# Nanobody substitutions against a Paenibacillus antibiotic biosynthesis monooxygenase

Target, antibiotic biosynthesis monooxygenase from Paenibacillus: MYIEMLTIVVQEGFAEQVAARFTAPAEVEKAEGFLDLSVMAKRPSKGEQEVIVMIRWSSEAHWKAWEVSEPHLEGHRRERERGKPPFVVSSKSAVYAVHATKGPAGAE

Starting nanobody, numbered sequentially along the chain: EVQLVESGGGQVETGGSLRLSCQASGSIKNILNMAWFRQRPGKEREFVATIFLAKPTTTYGSSVKGRFTISRDNAKSTVYLQMNSLKPEDTAVYYCYASLKIDDSWGQGTQVTVSS

Predicted starting complex, target first:
């Protein structure tokens, strides 16, 4: 399993808008190996709020295939033309290989 | 769709006050919050203030907190920005902004000039 994490800091009040934009129907959910997408918001602090978009992929190969795909590249071209949304303070991305997973205690 | 019309810009001396207005029209029930942004000469747009329409909550940019107050008309989709103790650094084009779930809308902007 391979995880892509987008860390997006927004002006307080815009976390729902980030969630709506990333959960709107899109090409990424059609990609082979896409497992799910979760949007998480940290409690606001000092007028800002951290939002995490976590995308789970079956494998690094599936994530790589998406990264070079035409739907993904087209999405990036449109984003560059439109520019950063005005409520975004900063953003960064990182990818992680999952080395270990633990299930709930007492599960049979 | 939402349209935004700003008014109230102009020239004022340092220490003076101005009140900006922004009236929203169209599908205004879809608006989550309204905000003011500004673009100072040679700079990118920066956040000034926002007001949440479902709650009476406001948030301000650090450079304007304590000097600017955002408010709204209860019965109308009009938002105001009261700007007090103005400084030359507040000279900018001020833009009204409306946030919807998926989309947003911008006004055309109104010039505020603060003379020394």
């Amino acid at each position: 399993m391979y995880i892509e994490m987008l860390t997006i800091v927004v002006q307080e009040g815009f976390a729902e808008q980030v969630a709506a934009r990333f959960t709107a129907p899109a090409e990424v959910e059609k990609a082979e190996g896409f497992l799910d997408l979760s949007v998480m918001a940290k409690r606001p602090s000092k007028g800002e709020q951290e939002v995490i978009v976590m995308i789970r992929w079956s494998s690094e190969a599936h994530w790589k295939a998406w990264e070079v795909s035409e739907p993904h590249l087209e999405g990036h071209r449109r984003e560059r033309e439109r520019g950063k949304p005005p409520f975004v303070v900063s953003s960064k991305s990182a990818v992680y290989a999952v080395h270990a997973t633990k299930g709930p205690a007492g599960a049979e | 769709e939402v349209q935004l019309v700003e008014s109230g810009g102009g020239q004022v001396e340092t220490g003076g006050s101005l009140r900006l207005s922004c009236q929203a029209s169209g599908s205004i029930k879809n608006i989550l919050n309204m905000a003011w942004f500004r673009q100072r000469p040679g700079k990118e747009r920066e956040f000034v203030a926002t007001i949440f329409l479902a709650k009476p909550t406001t948030t301000y940019g650090s450079s304007v907190k304590g000097r600017f107050t955002i408010s709204r008309d209860n019965a109308k989709s009009t938002v105001y920005l009261q700007m007090n103790s103005l400084k030359p650094e507040d000279t900018a084009v001020y833009y009204c902004y409306a946030s919807l779930k998926i989309d947003d809308s911008w006004g055309q902007g109104t010039q505020v000039t603060v003379s020394s």

All structures and changes in binding described here were predicted, not measured.

## Positions across the CDR loops

The first candidate combined A54S in CDR2 with I102Y in CDR3. The starting design, which served as the template, could not be placed reliably on the target, so the contacts of its residues were unknown. Predicted association was on par with the template. The candidate also lacked a dependable placement, and neither substitution was kept.

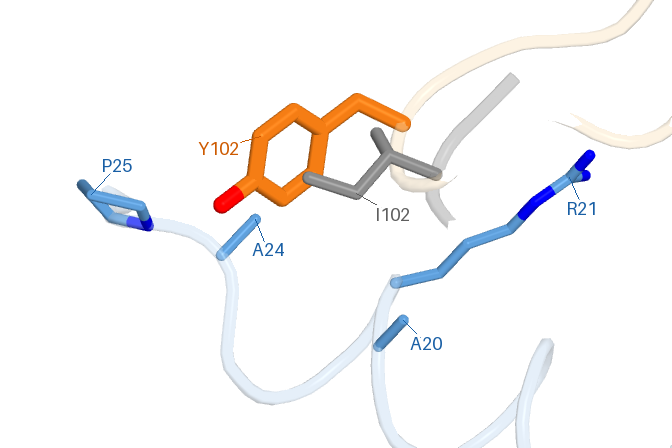
I102Y with target Ala20, Arg21, Ala24 and Pro25; in close-ups the old side chain is gray, the new one orange and target residues blue. Dashes in these pictures mark polar contacts in a single prediction; the text goes by what most predictions agree on, which may be fewer bonds.

T59Y in CDR2 and S99Y in CDR3 replaced small hydroxyl side chains with aromatic ones. The computed verdict was detrimental. With the binding mode unresolved, the loss could not be traced to either position.

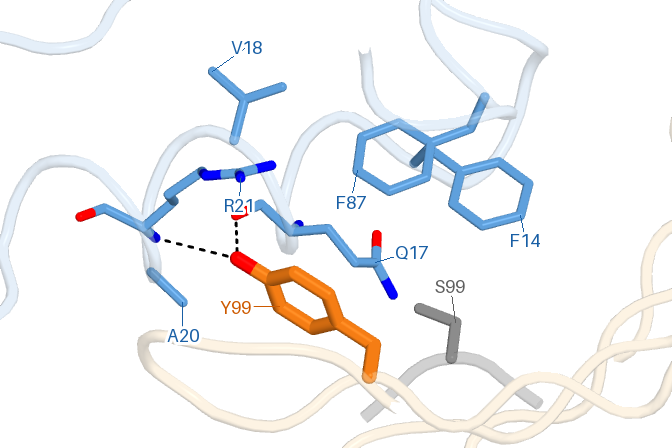
S99Y with target Phe14, Gln17, Arg21 and Phe87.

S99D alone put a negative charge in place of the same serine. Predicted affinity diminished versus the template. Aspartate apparently suited this position less well, although no reliable contacts showed why.

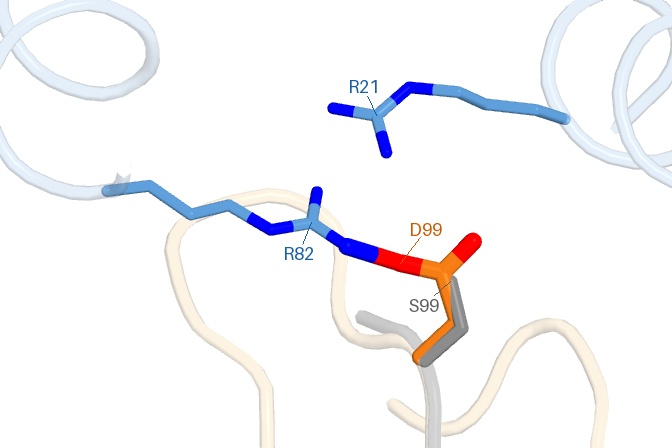
S99D with target Arg21 and Arg82, the old binder superposed on the new pose.

N33I in CDR1 and K101Y in CDR3 exchanged polar residues for more hydrophobic ones. This variant was expected to bind less avidly than the template. Its orientation remained uncertain, leaving the result unexplained.

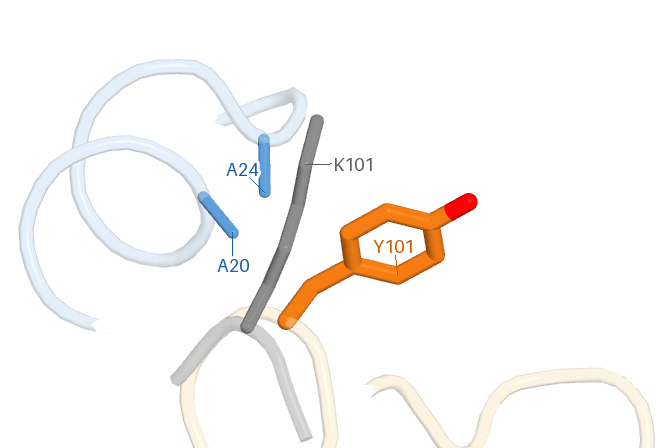
K101Y with target Ala20 and Ala24, the old binder superposed on the new pose.

I28V shortened a CDR1 side chain by a methyl group. Modelled association matched that of the template. The binding mode stayed undefined, and isoleucine was retained.

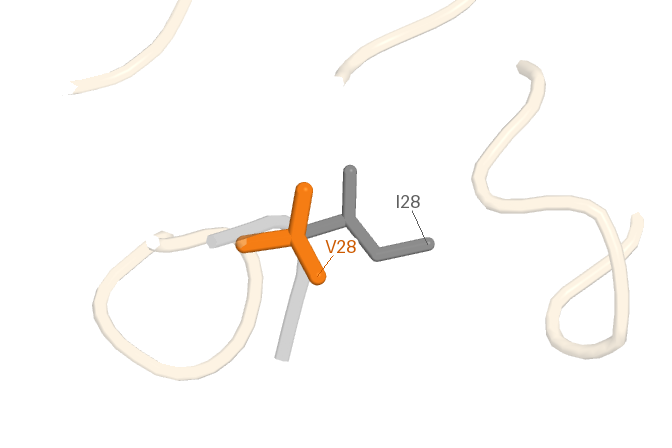
I28V, with no target residue close enough to be drawn.

The next candidate paired T50I, which removed a CDR2 hydroxyl, with S99D. The pair was predicted to be detrimental. No trustworthy placement emerged, and because S99D had been unfavorable alone, the effect of Ile50 remained unclear.

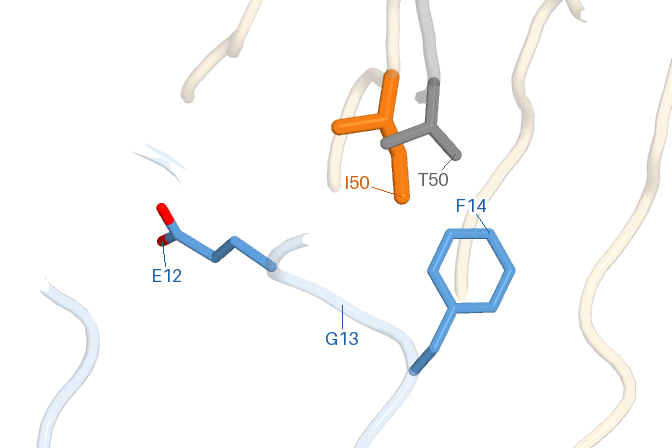
T50I with target Glu12, Gly13 and Phe14.

N33D turned a CDR1 amide into a carboxylate of similar size. Computed affinity fell below the template's. The added charge or the lost hydrogen-bond donor may have been responsible, but the structure was too uncertain to tell.

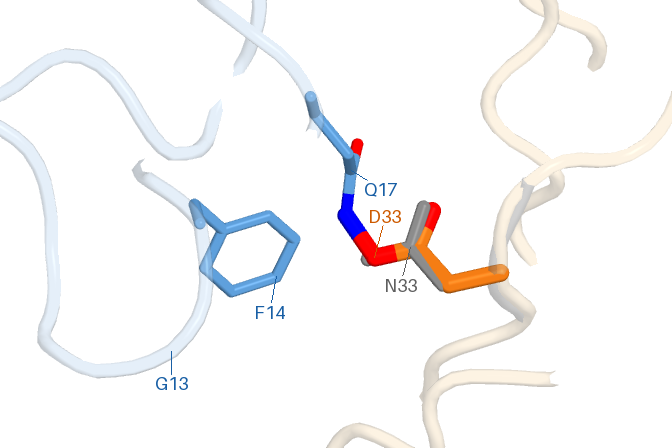
N33D with target Gly13, Phe14 and Gln17, the old binder superposed on the new pose.

L32Y introduced a ring into CDR1, while D104E lengthened an acidic side chain in CDR3. The variant was expected to bind about as well as the template. Tyr32 found no consistent partner and Glu104 only grazed target Gln17 and Phe87, so neither appeared to add much. The starting design remained the template.

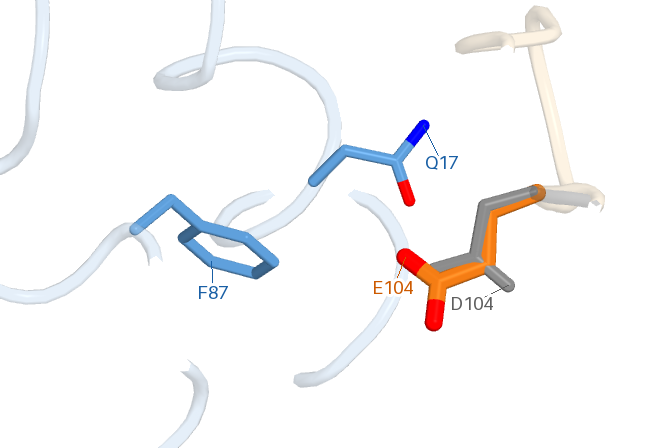
D104E with target Gln17 and Phe87, the old binder superposed on the new pose.

## Positions 52, 35, 102 and 32

F52K replaced a CDR2 phenylalanine, whose contacts were likewise unknown, with a flexible, positively charged residue. Predicted association was strongly favored, and this candidate became the template. The nanobody now had a defined placement, with Lys52 against Gly13 in a target loop. No salt bridge was seen for the lysine, so removal of the bulky ring may have mattered more than the charge.

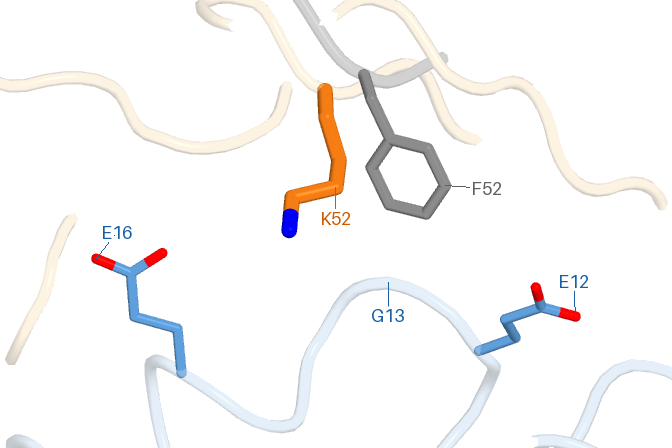
F52K with target Glu12, Gly13 and Glu16.

A35L enlarged a CDR1 residue that lay in slight contact with target Phe14. The computed verdict was strongly detrimental. The defined placement was lost, suggesting that there was no room for leucine beside the target's aromatic ring.

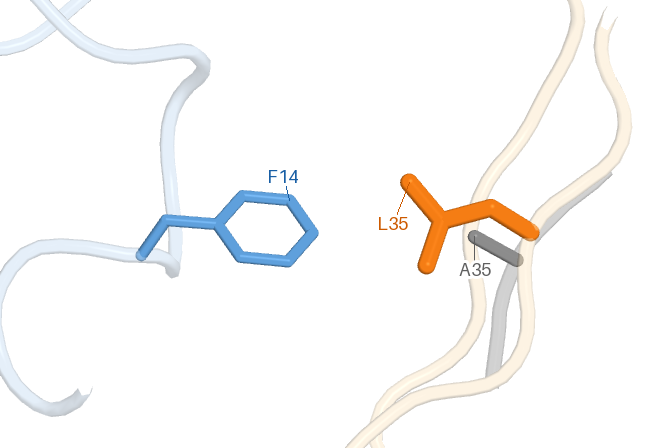
A35L with target Phe14.

K52L and I102Y altered the lysine resting on target Gly13 and a CDR3 isoleucine that brushed target Ala24 and Arg82. Predicted affinity dropped sharply. Leu52 still lay against Gly13, and Tyr102 packed against Ala24. These contacts did not explain the drop, and either substitution could have contributed.

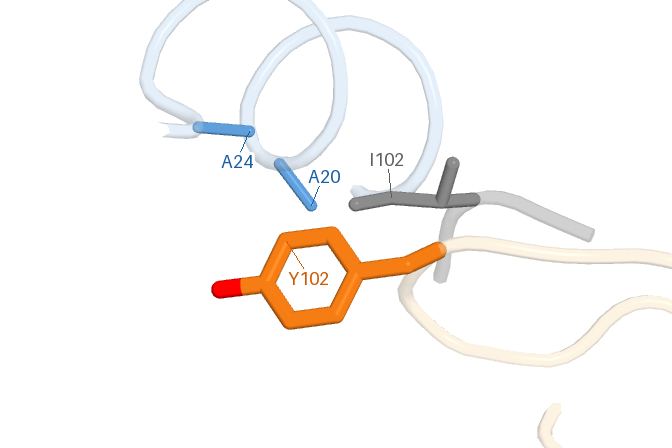
I102Y with target Ala20 and Ala24.

I102K changed the same lightly engaged isoleucine on its own. The variant was expected to bind less avidly than the template. Yet Lys102 packed against target Ala24, hydrogen-bonded to the backbone of target Pro25 and used its own backbone to bond with target Arg82. Binder Asp104 also gained a salt bridge to target Arg21. The cost of desolvating and ordering a lysine may have outweighed these additions.

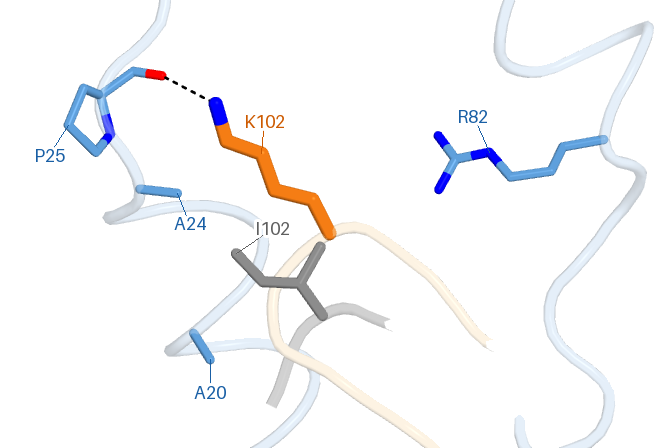
I102K with target Ala20, Ala24, Pro25 and Arg82.

L32V shortened the CDR1 residue lying against Glu16 and Gln17 of a target helix, and K52L again replaced the lysine on Gly13. Modelled association was favored, making this the new template. Val32 kept the Gln17 contact, Leu52 shifted to Glu16, and binder Thr50 settled against Gly13. The backbone of binder Leu100 gained a hydrogen bond to Gln17, while binder Asn33 lost its bond to that residue. Compact aliphatic side chains may have seated the loops better, although their separate effects were not established. Leu52 was evidently tolerable in this context, which cast more suspicion on Tyr102 in the earlier pairing.

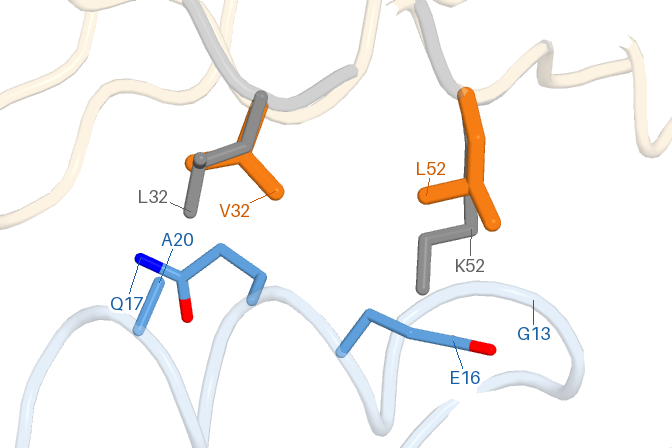
L32V and K52L with target Gly13, Glu16, Gln17 and Ala20, the old binder superposed on the new pose.

## CDR3 and neighboring positions in CDR1 and CDR2

S99A and K101V both lay in CDR3. Ser99 had hydrogen-bonded to target Gln17, while Lys101 bonded to Gln17 through its backbone and packed against target Ala20. The pair was predicted to be beneficial and was carried into the template. Ala99 lightly touched target Phe14, Gln17 and Phe87, Val101 preserved the lysine's interactions, and Val32 now reached Glu16. Small nonpolar residues plausibly suited these partly hydrophobic surroundings well enough to offset the lost serine bond, but neither could be credited alone.

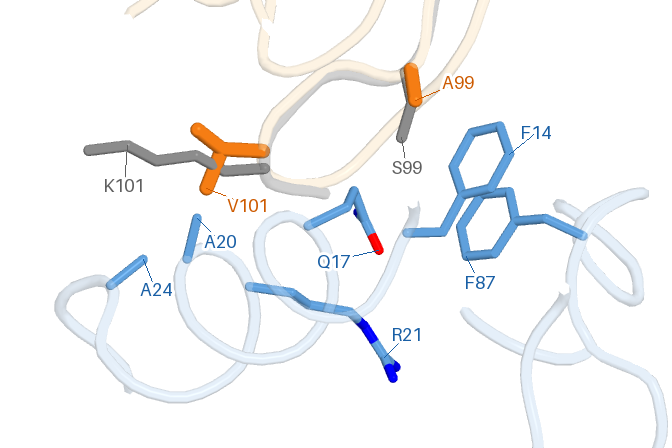
S99A and K101V with target Phe14, Gln17, Ala20 and Phe87.

V32N and T59I changed the valine against target Glu16 and Gln17 and the CDR2 threonine against target Glu12. Computed affinity was greatly diminished. Asn32 hydrogen-bonded to Gln17 in place of the valine's packing, Ile59 stayed on Glu12, and Ala99 moved closer to Gln17. However, Thr50 lost its contact with Gly13, Leu52 left Glu16, and the Val101 backbone bond to Gln17 disappeared. The pair seemed to have unsettled a wider area than the new bond could compensate for.

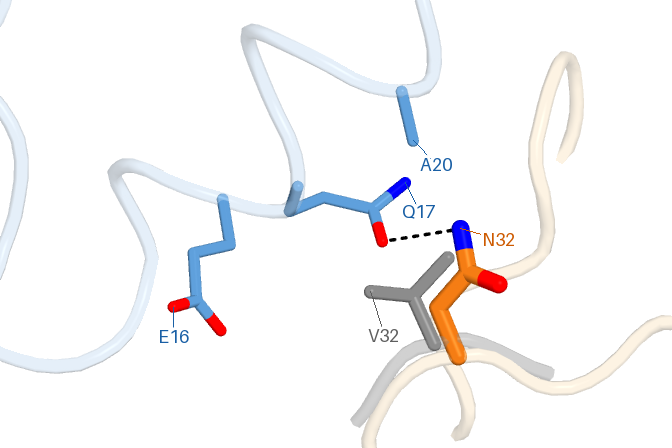
V32N with target Glu16, Gln17 and Ala20.

Y97R and I102Q replaced the CDR3 tyrosine packed against target Pro86 and Phe87 and the isoleucine that skimmed target Arg82. This variant was expected to bind far less avidly than the template. It could no longer be placed reliably. Exchanging an aromatic ring for a charge on a hydrophobic patch was a plausible cause, though Gln102 may have contributed.

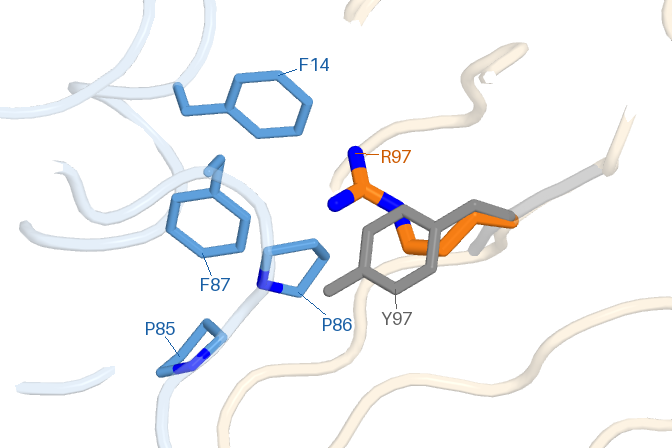
Y97R with target Phe14, Pro85, Pro86 and Phe87, the variant superposed on the template's pose.

V101I enlarged the residue that lay against target Ala20 and bonded through its backbone to Gln17. Predicted association was on par with the template. Ile101 made the same contacts, so the extra methyl group apparently added little, and valine was kept.

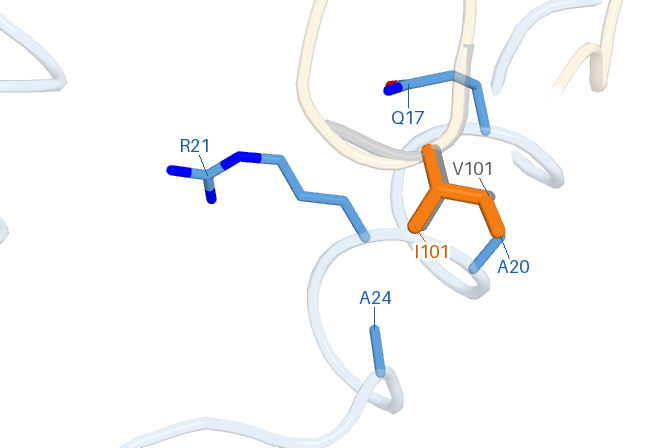
V101I with target Gln17, Ala20, Arg21 and Ala24.

L52R and D103P replaced the leucine against target Glu16 and a CDR3 aspartate in marginal contact with target Arg82. The computed verdict was detrimental. Arg52 kept the packing and added a salt bridge to Glu16, Pro103 remained marginal, and Ala99 pressed closer to Gln17. The backbones of Leu100 and Val101 gained bonds to target Arg21, but Val101 lost its bond to Gln17. The rigid proline may have shifted CDR3 unfavorably, although the two substitutions were not separated.

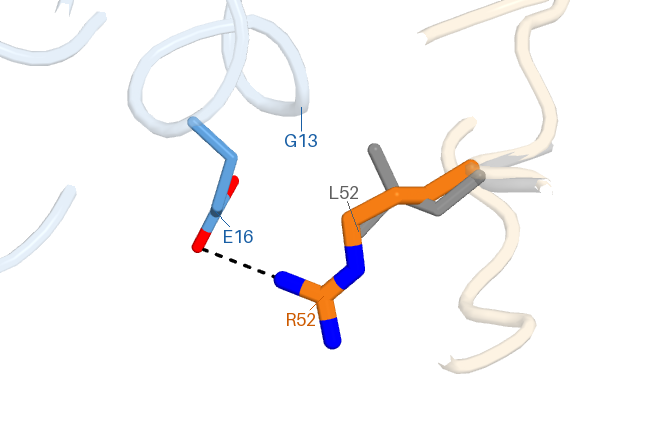
L52R with target Gly13 and Glu16.

## The assembled interface

The best design carried L32V, F52L (by way of lysine), S99A and K101V. It was predicted to bind far better than the starting nanobody, through a confidently modelled interface.

Final sequence: EVQLVESGGGQVETGGSLRLSCQASGSIKNIVNMAWFRQRPGKEREFVATILLAKPTTTYGSSVKGRFTISRDNAKSTVYLQMNSLKPEDTAVYYCYAALVIDDSWGQGTQVTVSS

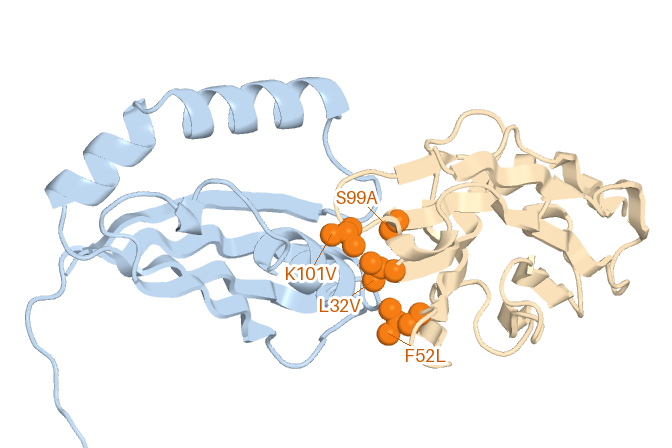
The final complex, with the target pale blue, the binder pale orange and side chains that differ from the start as orange spheres.

The predictions favored aromatic cover for the target's Pro86–Phe87 loop. Binder Tyr97 lay against both residues, and framework Phe37 and Trp106 joined it on Pro86. The target's Gln11–Phe14 segment was met by binder Phe47 on Gln11 and Phe14, Thr59 on Glu12, and Thr50 on Gly13 and Phe14. Binder Asn33 packed against Phe14 and hydrogen-bonded to the Gly13 backbone, while nearby position 35 favored alanine over leucine.

Along the target helix, the models favored modest nonpolar side chains: Val32 on Glu16 and Gln17, Leu52 on Glu16, Ala99 near Gln17, and valine or isoleucine at 101 on Ala20. Backbone hydrogen bonds from binder residues 100 and 101 to Gln17 completed this patch.

The predictions argued against phenylalanine at 52, leucine at 35, aspartate at 33 or 99, and lysine at 102. Tyrosine at 99, asparagine at 32, arginine at 97 and proline at 103 were also suspect, though only from paired substitutions. Overall, the models favored preserving close packing and the backbone bonds to Gln17 over adding salt bridges or side-chain hydrogen bonds.